Client: The target is a DUF4926 domain-containing protein from Eikenella.

Target sequence: MREYRLLDVVRLKRDWREHGLRAGSIGTVVDVYGRDAYEVEFANQRGETLALLVLHAPRDFEQYETA

Starting nanobody, numbered sequentially along the chain: QVQLQESGGGLVQPGGSLRLSCAASGTTFRLSPMGWYRQAPGKERELVASIVRRGYTQYAESVEGRFTISRDNVKNTLYLQMNSLKPEDTAMYYCRDFSSDSWGQGTQVTVSS

All structures and outcomes here are computed rather than measured, with each effect judged from a modelled interface.

In the first trial, is the binder's Tyr56→Phe variant predicted to strengthen or weaken binding?

Consultant: It is predicted to strengthen it. In CDR2, Tyr56 lies against the target's Thr49 and Leu52, and Phe keeps both contacts while adding Ala51. Shedding the hydroxyl probably suits this largely nonpolar patch. This variant becomes the parent, the design on which further mutations are made.

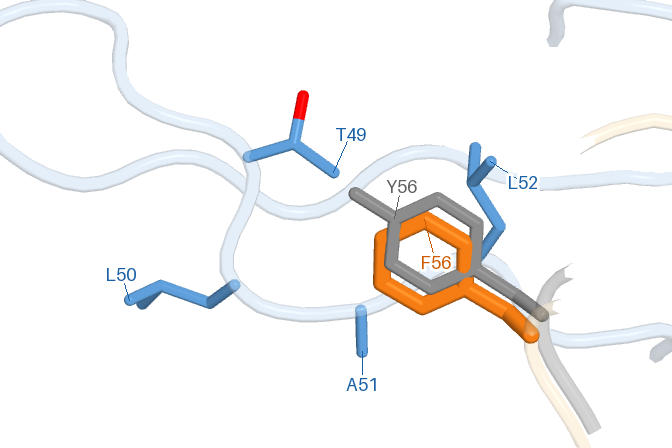
Tyr56→Phe, with the old side chain in gray, the new one in orange, and target residues Thr49, Leu50, Ala51 and Leu52 in blue. Here and below, any dashes link polar atoms that lie close in one sampled model; the text goes by what most predictions agree on, which may be fewer bonds.

Client: How do Val52→Ser and Phe98→Trp together alter the interaction?

Consultant: The predicted interaction is greatly diminished. In the parent, Val52 of CDR2 rests on the target's Glu39 and Leu52, and Phe98 of CDR3 on its Tyr33 and Val54. The variant cannot be placed reliably, so neither mutation can be singled out.

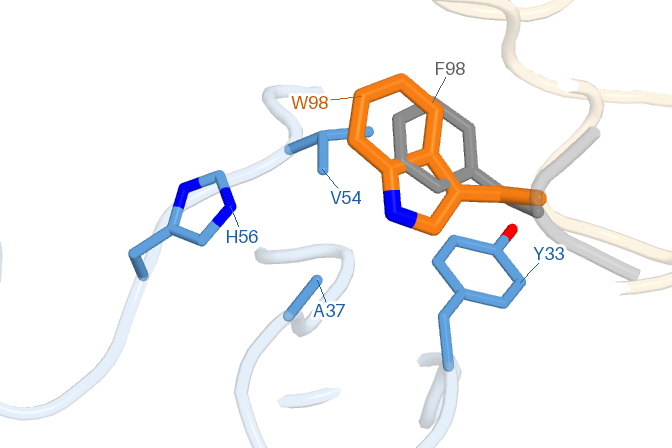
Phe98→Trp, with target residues Tyr33, Ala37, Val54 and His56.

Client: Would Phe98→Lys likely compromise the binder's hold?

Consultant: Yes, the modelled hold is far weaker, and no dependable binding arrangement emerges. A flexible, charged chain is probably a poor substitute for a ring against the target's Tyr33 and Val54.

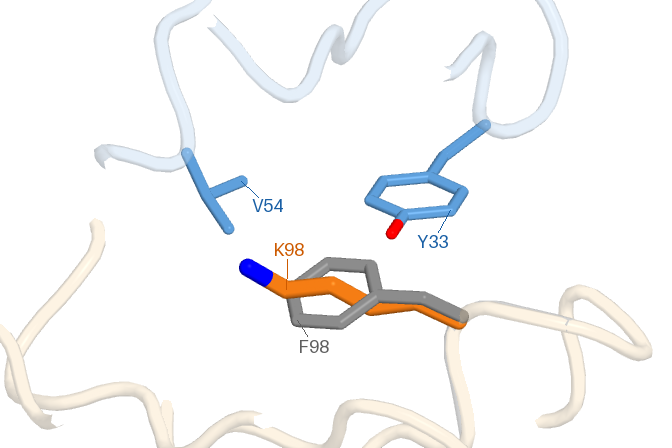
Phe98→Lys laid onto the parent's pose, with target residues Tyr33 and Val54.

Client: Tell me whether the Arg54→Asn variant gains or loses affinity.

Consultant: It loses much of its predicted affinity. Arg54 in CDR2 leans on the target's Leu52, which the shorter Asn only grazes, suggesting that reach matters. A new hydrogen bond from the binder's Thr57 backbone to target His19 does not compensate.

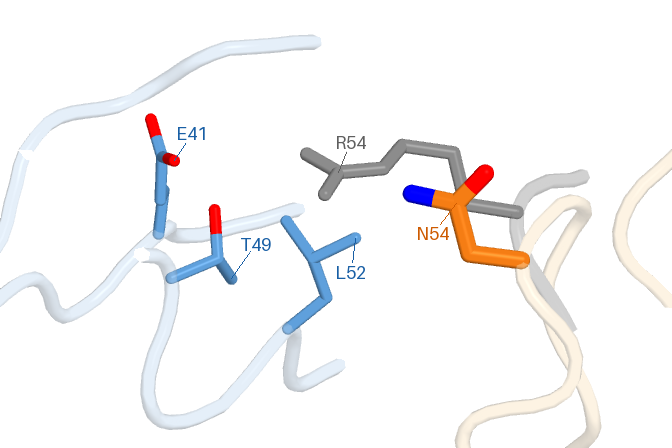
Arg54→Asn, with target residues Glu41, Thr49 and Leu52.

Client: Are Gln58→Ala and Arg96→Leu together predicted to strengthen or weaken binding?

Consultant: They are predicted to weaken it sharply. Gln58 in CDR2 contacts target Leu53 and Val54 and hydrogen-bonds to the latter's backbone, whereas Ala meets Trp16 and Leu53 without that bond. In CDR3, Leu96 trades a salt bridge with target Asp36 for a faint touch on Arg35. The binder's Leu47 also leaves target Val54, and new contacts with target Glu18, His19 and Leu50 do not offset the losses. Either mutation could be responsible.

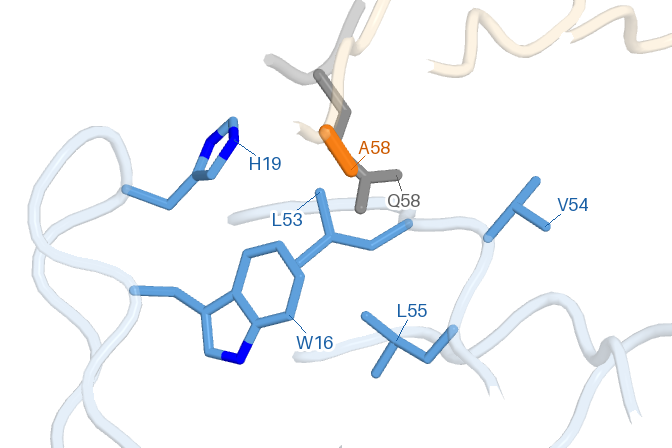
Gln58→Ala, with target residues Trp16, His19, Leu53, Val54 and Leu55.

Client: State how Gln58→Glu alters the interaction.

Consultant: The computed interaction is diminished. Glu keeps the hydrogen bond to the target's Val54 backbone and adds one to Trp16, but both it and the binder's Leu47 stop packing against Val54. A charge may be costly among these hydrophobic residues.

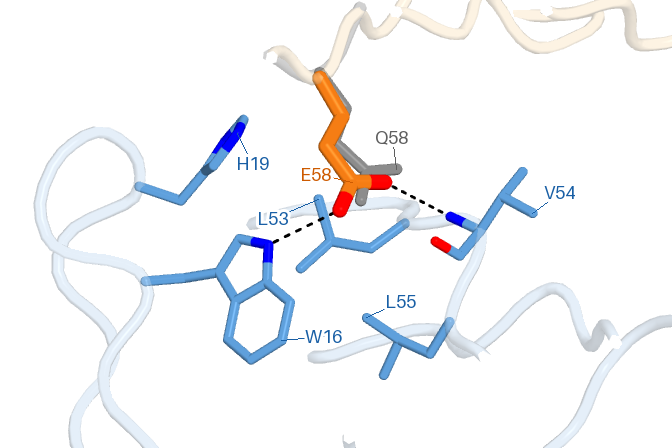
Gln58→Glu, with target residues Trp16, His19, Leu53, Val54 and Leu55.

Client: Would Pro33→Ala with Ser99→Glu likely compromise the hold?

Consultant: That is unlikely; the hold is predicted to tighten. Ala33 in CDR1 sits against target Tyr33, just as Pro does. Ser99 in CDR3 has no steady partner, and Glu brings a like charge near target Asp31, which is normally unfavorable. These contacts do not explain the gain, and neither mutation can take sole credit. Both join the parent.

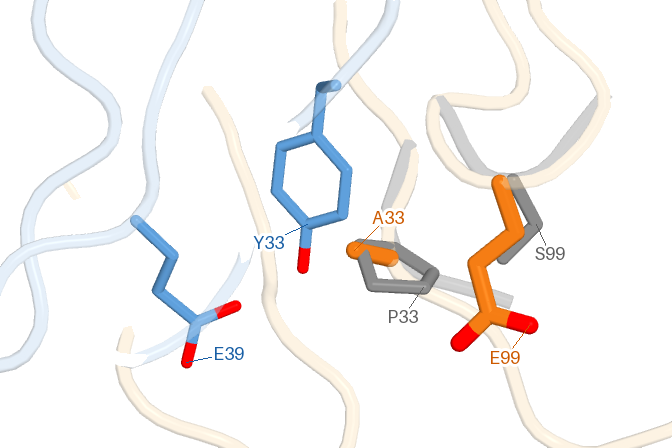
Pro33→Ala and Ser99→Glu, with target residues Tyr33 and Glu39.

Client: Does the variant with Arg54→Leu and Phe56→Leu gain or lose affinity?

Consultant: It loses predicted affinity heavily. In this parent, Arg54 hydrogen-bonds to target Thr49 and touches Leu52, while Phe56 covers target Thr49, Ala51 and Leu52. The double mutant has no trustworthy placement, which suggests that hydrophobic character alone is not enough on this patch.

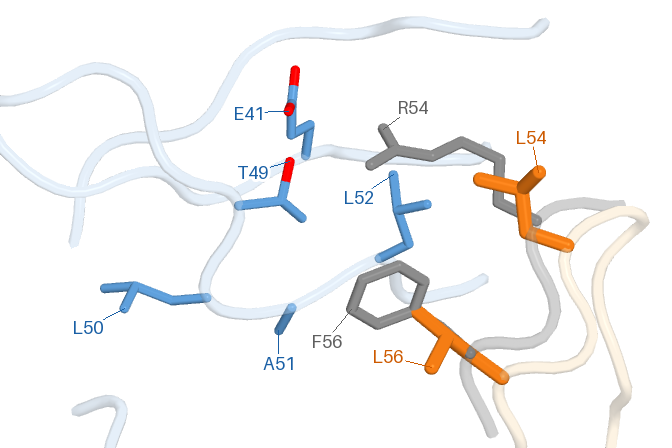
Arg54→Leu and Phe56→Leu, with target residues Glu41, Thr49, Leu50, Ala51 and Leu52.

Client: Is Arg54→Ser predicted to strengthen or weaken binding?

Consultant: It is predicted to weaken it. Ser loses the hydrogen bond to target Thr49 and scarcely reaches Leu52, again pointing to length. Elsewhere, the binder's Asp101 meets target Gly34, while its Leu47 parts from target Val54.

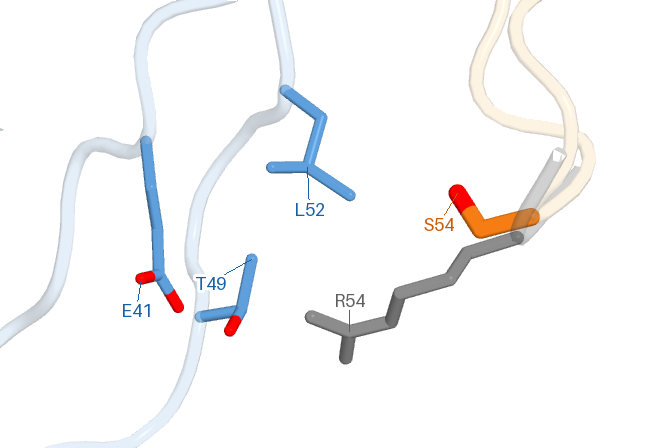
Arg54→Ser, with target residues Glu41, Thr49 and Leu52.

Client: How does Arg54→Glu alter the interaction?

Consultant: The modelled interaction is diminished. Glu gives up the target's Thr49 and Leu52 and finds no lasting contact in return. Since neutral replacements also suffer, losing arginine's reach and hydrogen bonding is a likelier common cause than charge repulsion.

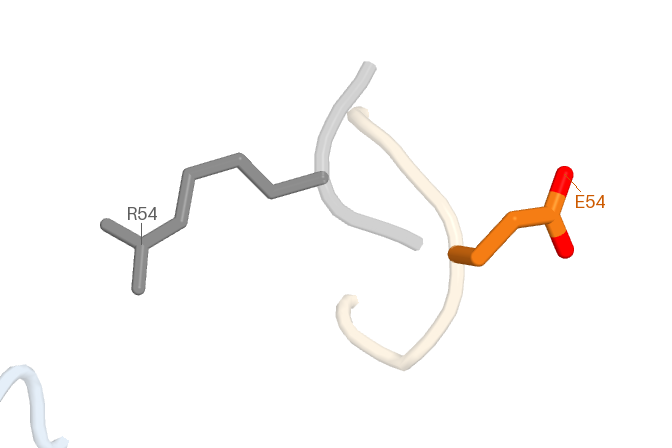
Arg54→Glu, with the parent laid onto the new pose and no target residue near enough to draw.

Client: Would Arg96→Asn with Phe98→Tyr likely compromise the hold?

Consultant: Yes, the predicted hold weakens severely. Tyr98 retains the ring contacts with target Tyr33 and Val54, but Asn96 loses the salt bridge to target Asp36 and only brushes Arg35. In the binder's framework, Tyr37 lets go of target His56 and Leu47 of target Val54. A new salt bridge from binder Asp101 to target Arg35 does not rescue it. Losing Arg96 is a plausible cause, though the added hydroxyl may also matter.

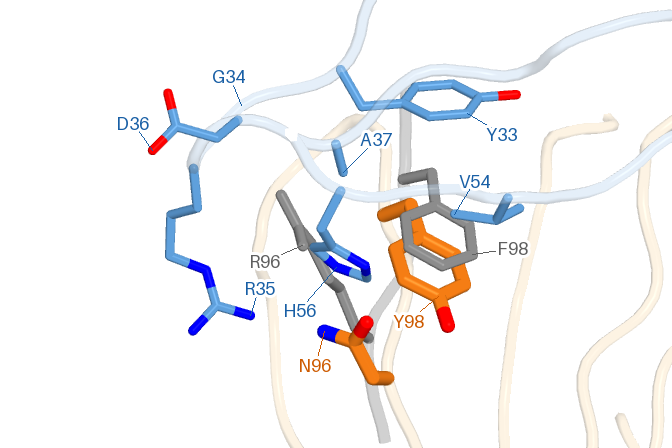
Arg96→Asn and Phe98→Tyr, with target residues Tyr33, Gly34, Arg35, Asp36, Ala37, Val54 and His56.

Client: Tell me whether Arg53→Tyr gains or loses affinity.

Consultant: It loses a great deal of predicted affinity. Arg53 in CDR2 only skims target Asp31, Tyr has no stable contact, and the binder's Leu47 slips off target Val54. Attraction to the acidic target may contribute, but so little direct contact does not explain so large a loss.

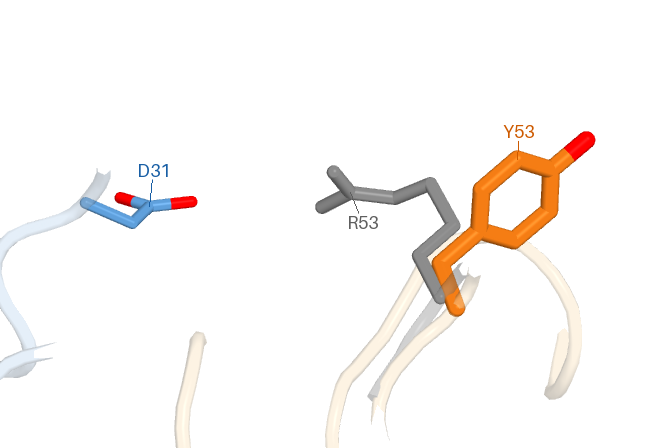
Arg53→Tyr, with target residue Asp31.

Client: Is Phe98→Trp on its own predicted to strengthen or weaken binding?

Consultant: It is predicted to weaken it greatly. Trp still meets target Tyr33 and Val54, but the binder's Leu47 loses Val54 and its Thr57 backbone gains a hydrogen bond to target His19. The larger ring may force the binder to sit differently.

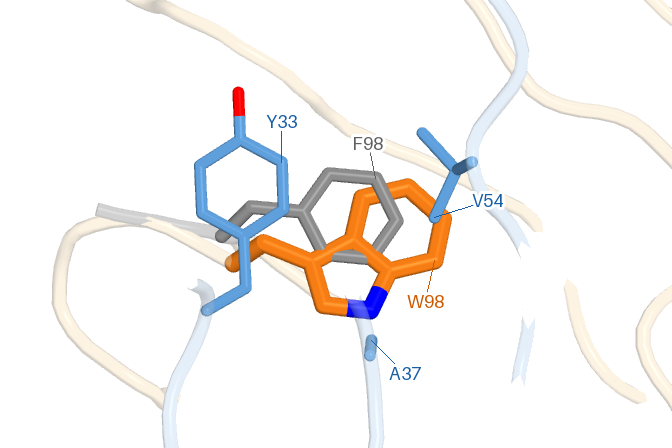
Phe98→Trp, with target residues Tyr33, Ala37 and Val54.

Client: State how Phe56→Gln alters the interaction.

Consultant: The predicted interaction is much diminished. Of the target's Thr49, Ala51 and Leu52, Gln retains only Leu52. The binder also loses Arg54's hydrogen bond to Thr49 and Leu47's contact with target Val54. A flexible polar chain apparently cannot cover this patch as a flat ring does.

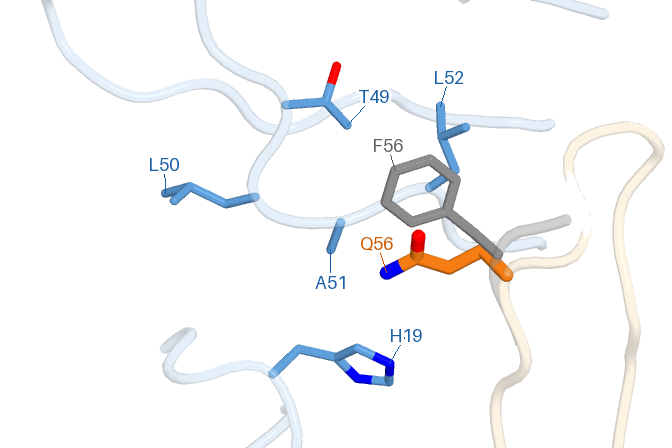
Phe56→Gln, with target residues His19, Thr49, Leu50, Ala51 and Leu52.

Client: Would Ser50→Glu with Phe98→Arg likely compromise the hold?

Consultant: Yes, the hold is expected to be far weaker, and the model settles on no reliable complex. The parent's Ser50, in CDR2, lightly touches target Val54, which Phe98 contacts along with target Tyr33. Two charges probably sit poorly on that nonpolar surface, although their separate effects are unknown.

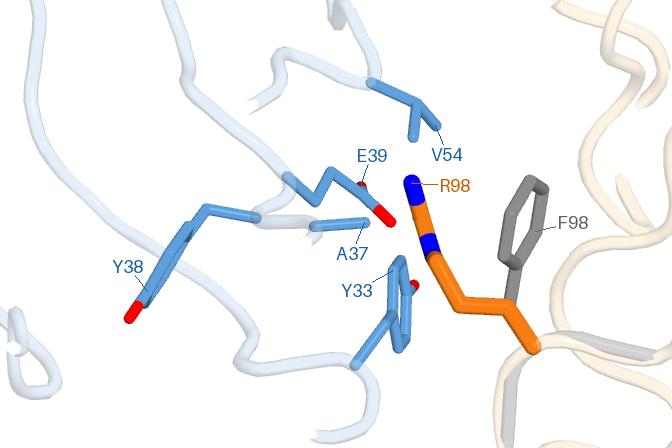
Phe98→Arg laid onto the parent's pose, with target residues Tyr33, Ala37, Tyr38, Glu39 and Val54.

Client: Does the Gln58→Gly variant gain or lose affinity?

Consultant: It gains predicted affinity and becomes the parent. Gln packs against target Trp16, Leu53 and Val54 and bonds to the Val54 backbone, while Gly merely grazes His19 and Leu53. Binder Arg54 also loses its bond to target Thr49. However, new hydrogen bonds join the binder's Tyr59 backbone to target His19, its Glu61 to the target's Arg17 backbone, and its Gly65 backbone to target Glu18. Removing the side chain may let this stretch settle against the target's loop.

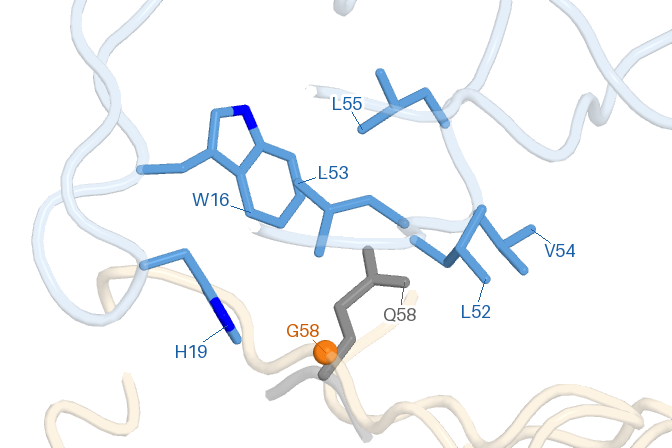
Gln58→Gly, with target residues Trp16, His19, Leu52, Leu53, Val54 and Leu55.

Client: Is Phe56→Trp predicted to strengthen or weaken binding?

Consultant: It is predicted to weaken it. Trp keeps target Thr49, Ala51 and Leu52 and adds Leu50, but the hydrogen bonds from binder Tyr59, Glu61 and Gly65 disappear, with a Thr57 backbone bond to target His19 forming instead. The extra bulk may shift the binder away from that loop.

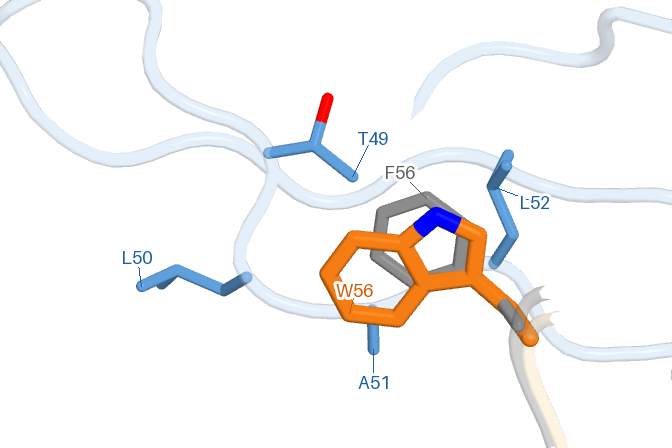
Phe56→Trp, with target residues Thr49, Leu50, Ala51 and Leu52.

Client: Which design is best overall?

Consultant: It is the one carrying Pro33→Ala, Tyr56→Phe, Gln58→Gly and Ser99→Glu. Its predicted binding is far better than the starting nanobody's, with moderate confidence in the modelled interface.

Its sequence is: QVQLQESGGGLVQPGGSLRLSCAASGTTFRLSAMGWYRQAPGKERELVASIVRRGFTGYAESVEGRFTISRDNVKNTLYLQMNSLKPEDTAMYYCRDFESDSWGQGTQVTVSS

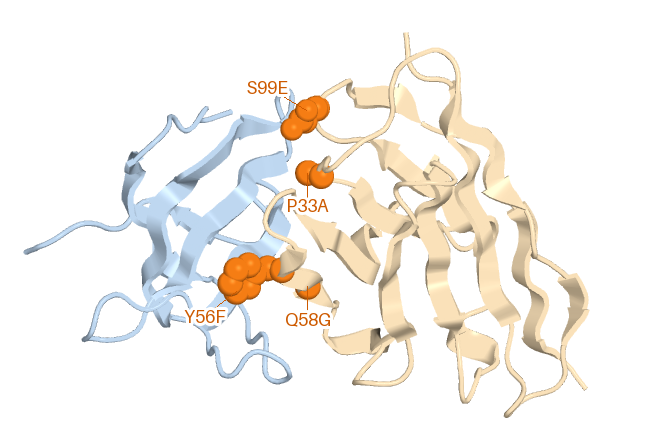
The whole final complex, with the target in pale blue, the binder in pale orange, and side chains that differ from the start as orange spheres.

Client: What does this target want from a binder?

Consultant: The predictions favor Phe at binder positions 56 and 98, the first over target Thr49, Ala51 and Leu52, the second over Tyr33, Ala37 and Val54. They favor a long Arg54 reaching target Leu52, and Gly58, which seems to allow hydrogen bonding along the target's Arg17 to His19 loop. Arg53 is preferred to Tyr for unclear reasons. Arg96, paired with target Asp36, looks worth keeping, though it is only ever changed alongside another residue; Ala33 and Glu99 are likewise supported only as a pair.

Around these, the binder's Val52 meets target Glu39 and Leu52, its Tyr37, Leu47 and Ser50 together cover target Val54 and His56, and its Glu44 pairs with target Arg59. The predictions argue against the bulkier Trp at either binder ring position, Gln at 56, positive charge at 98, shorter side chains at 54 and Glu at 58.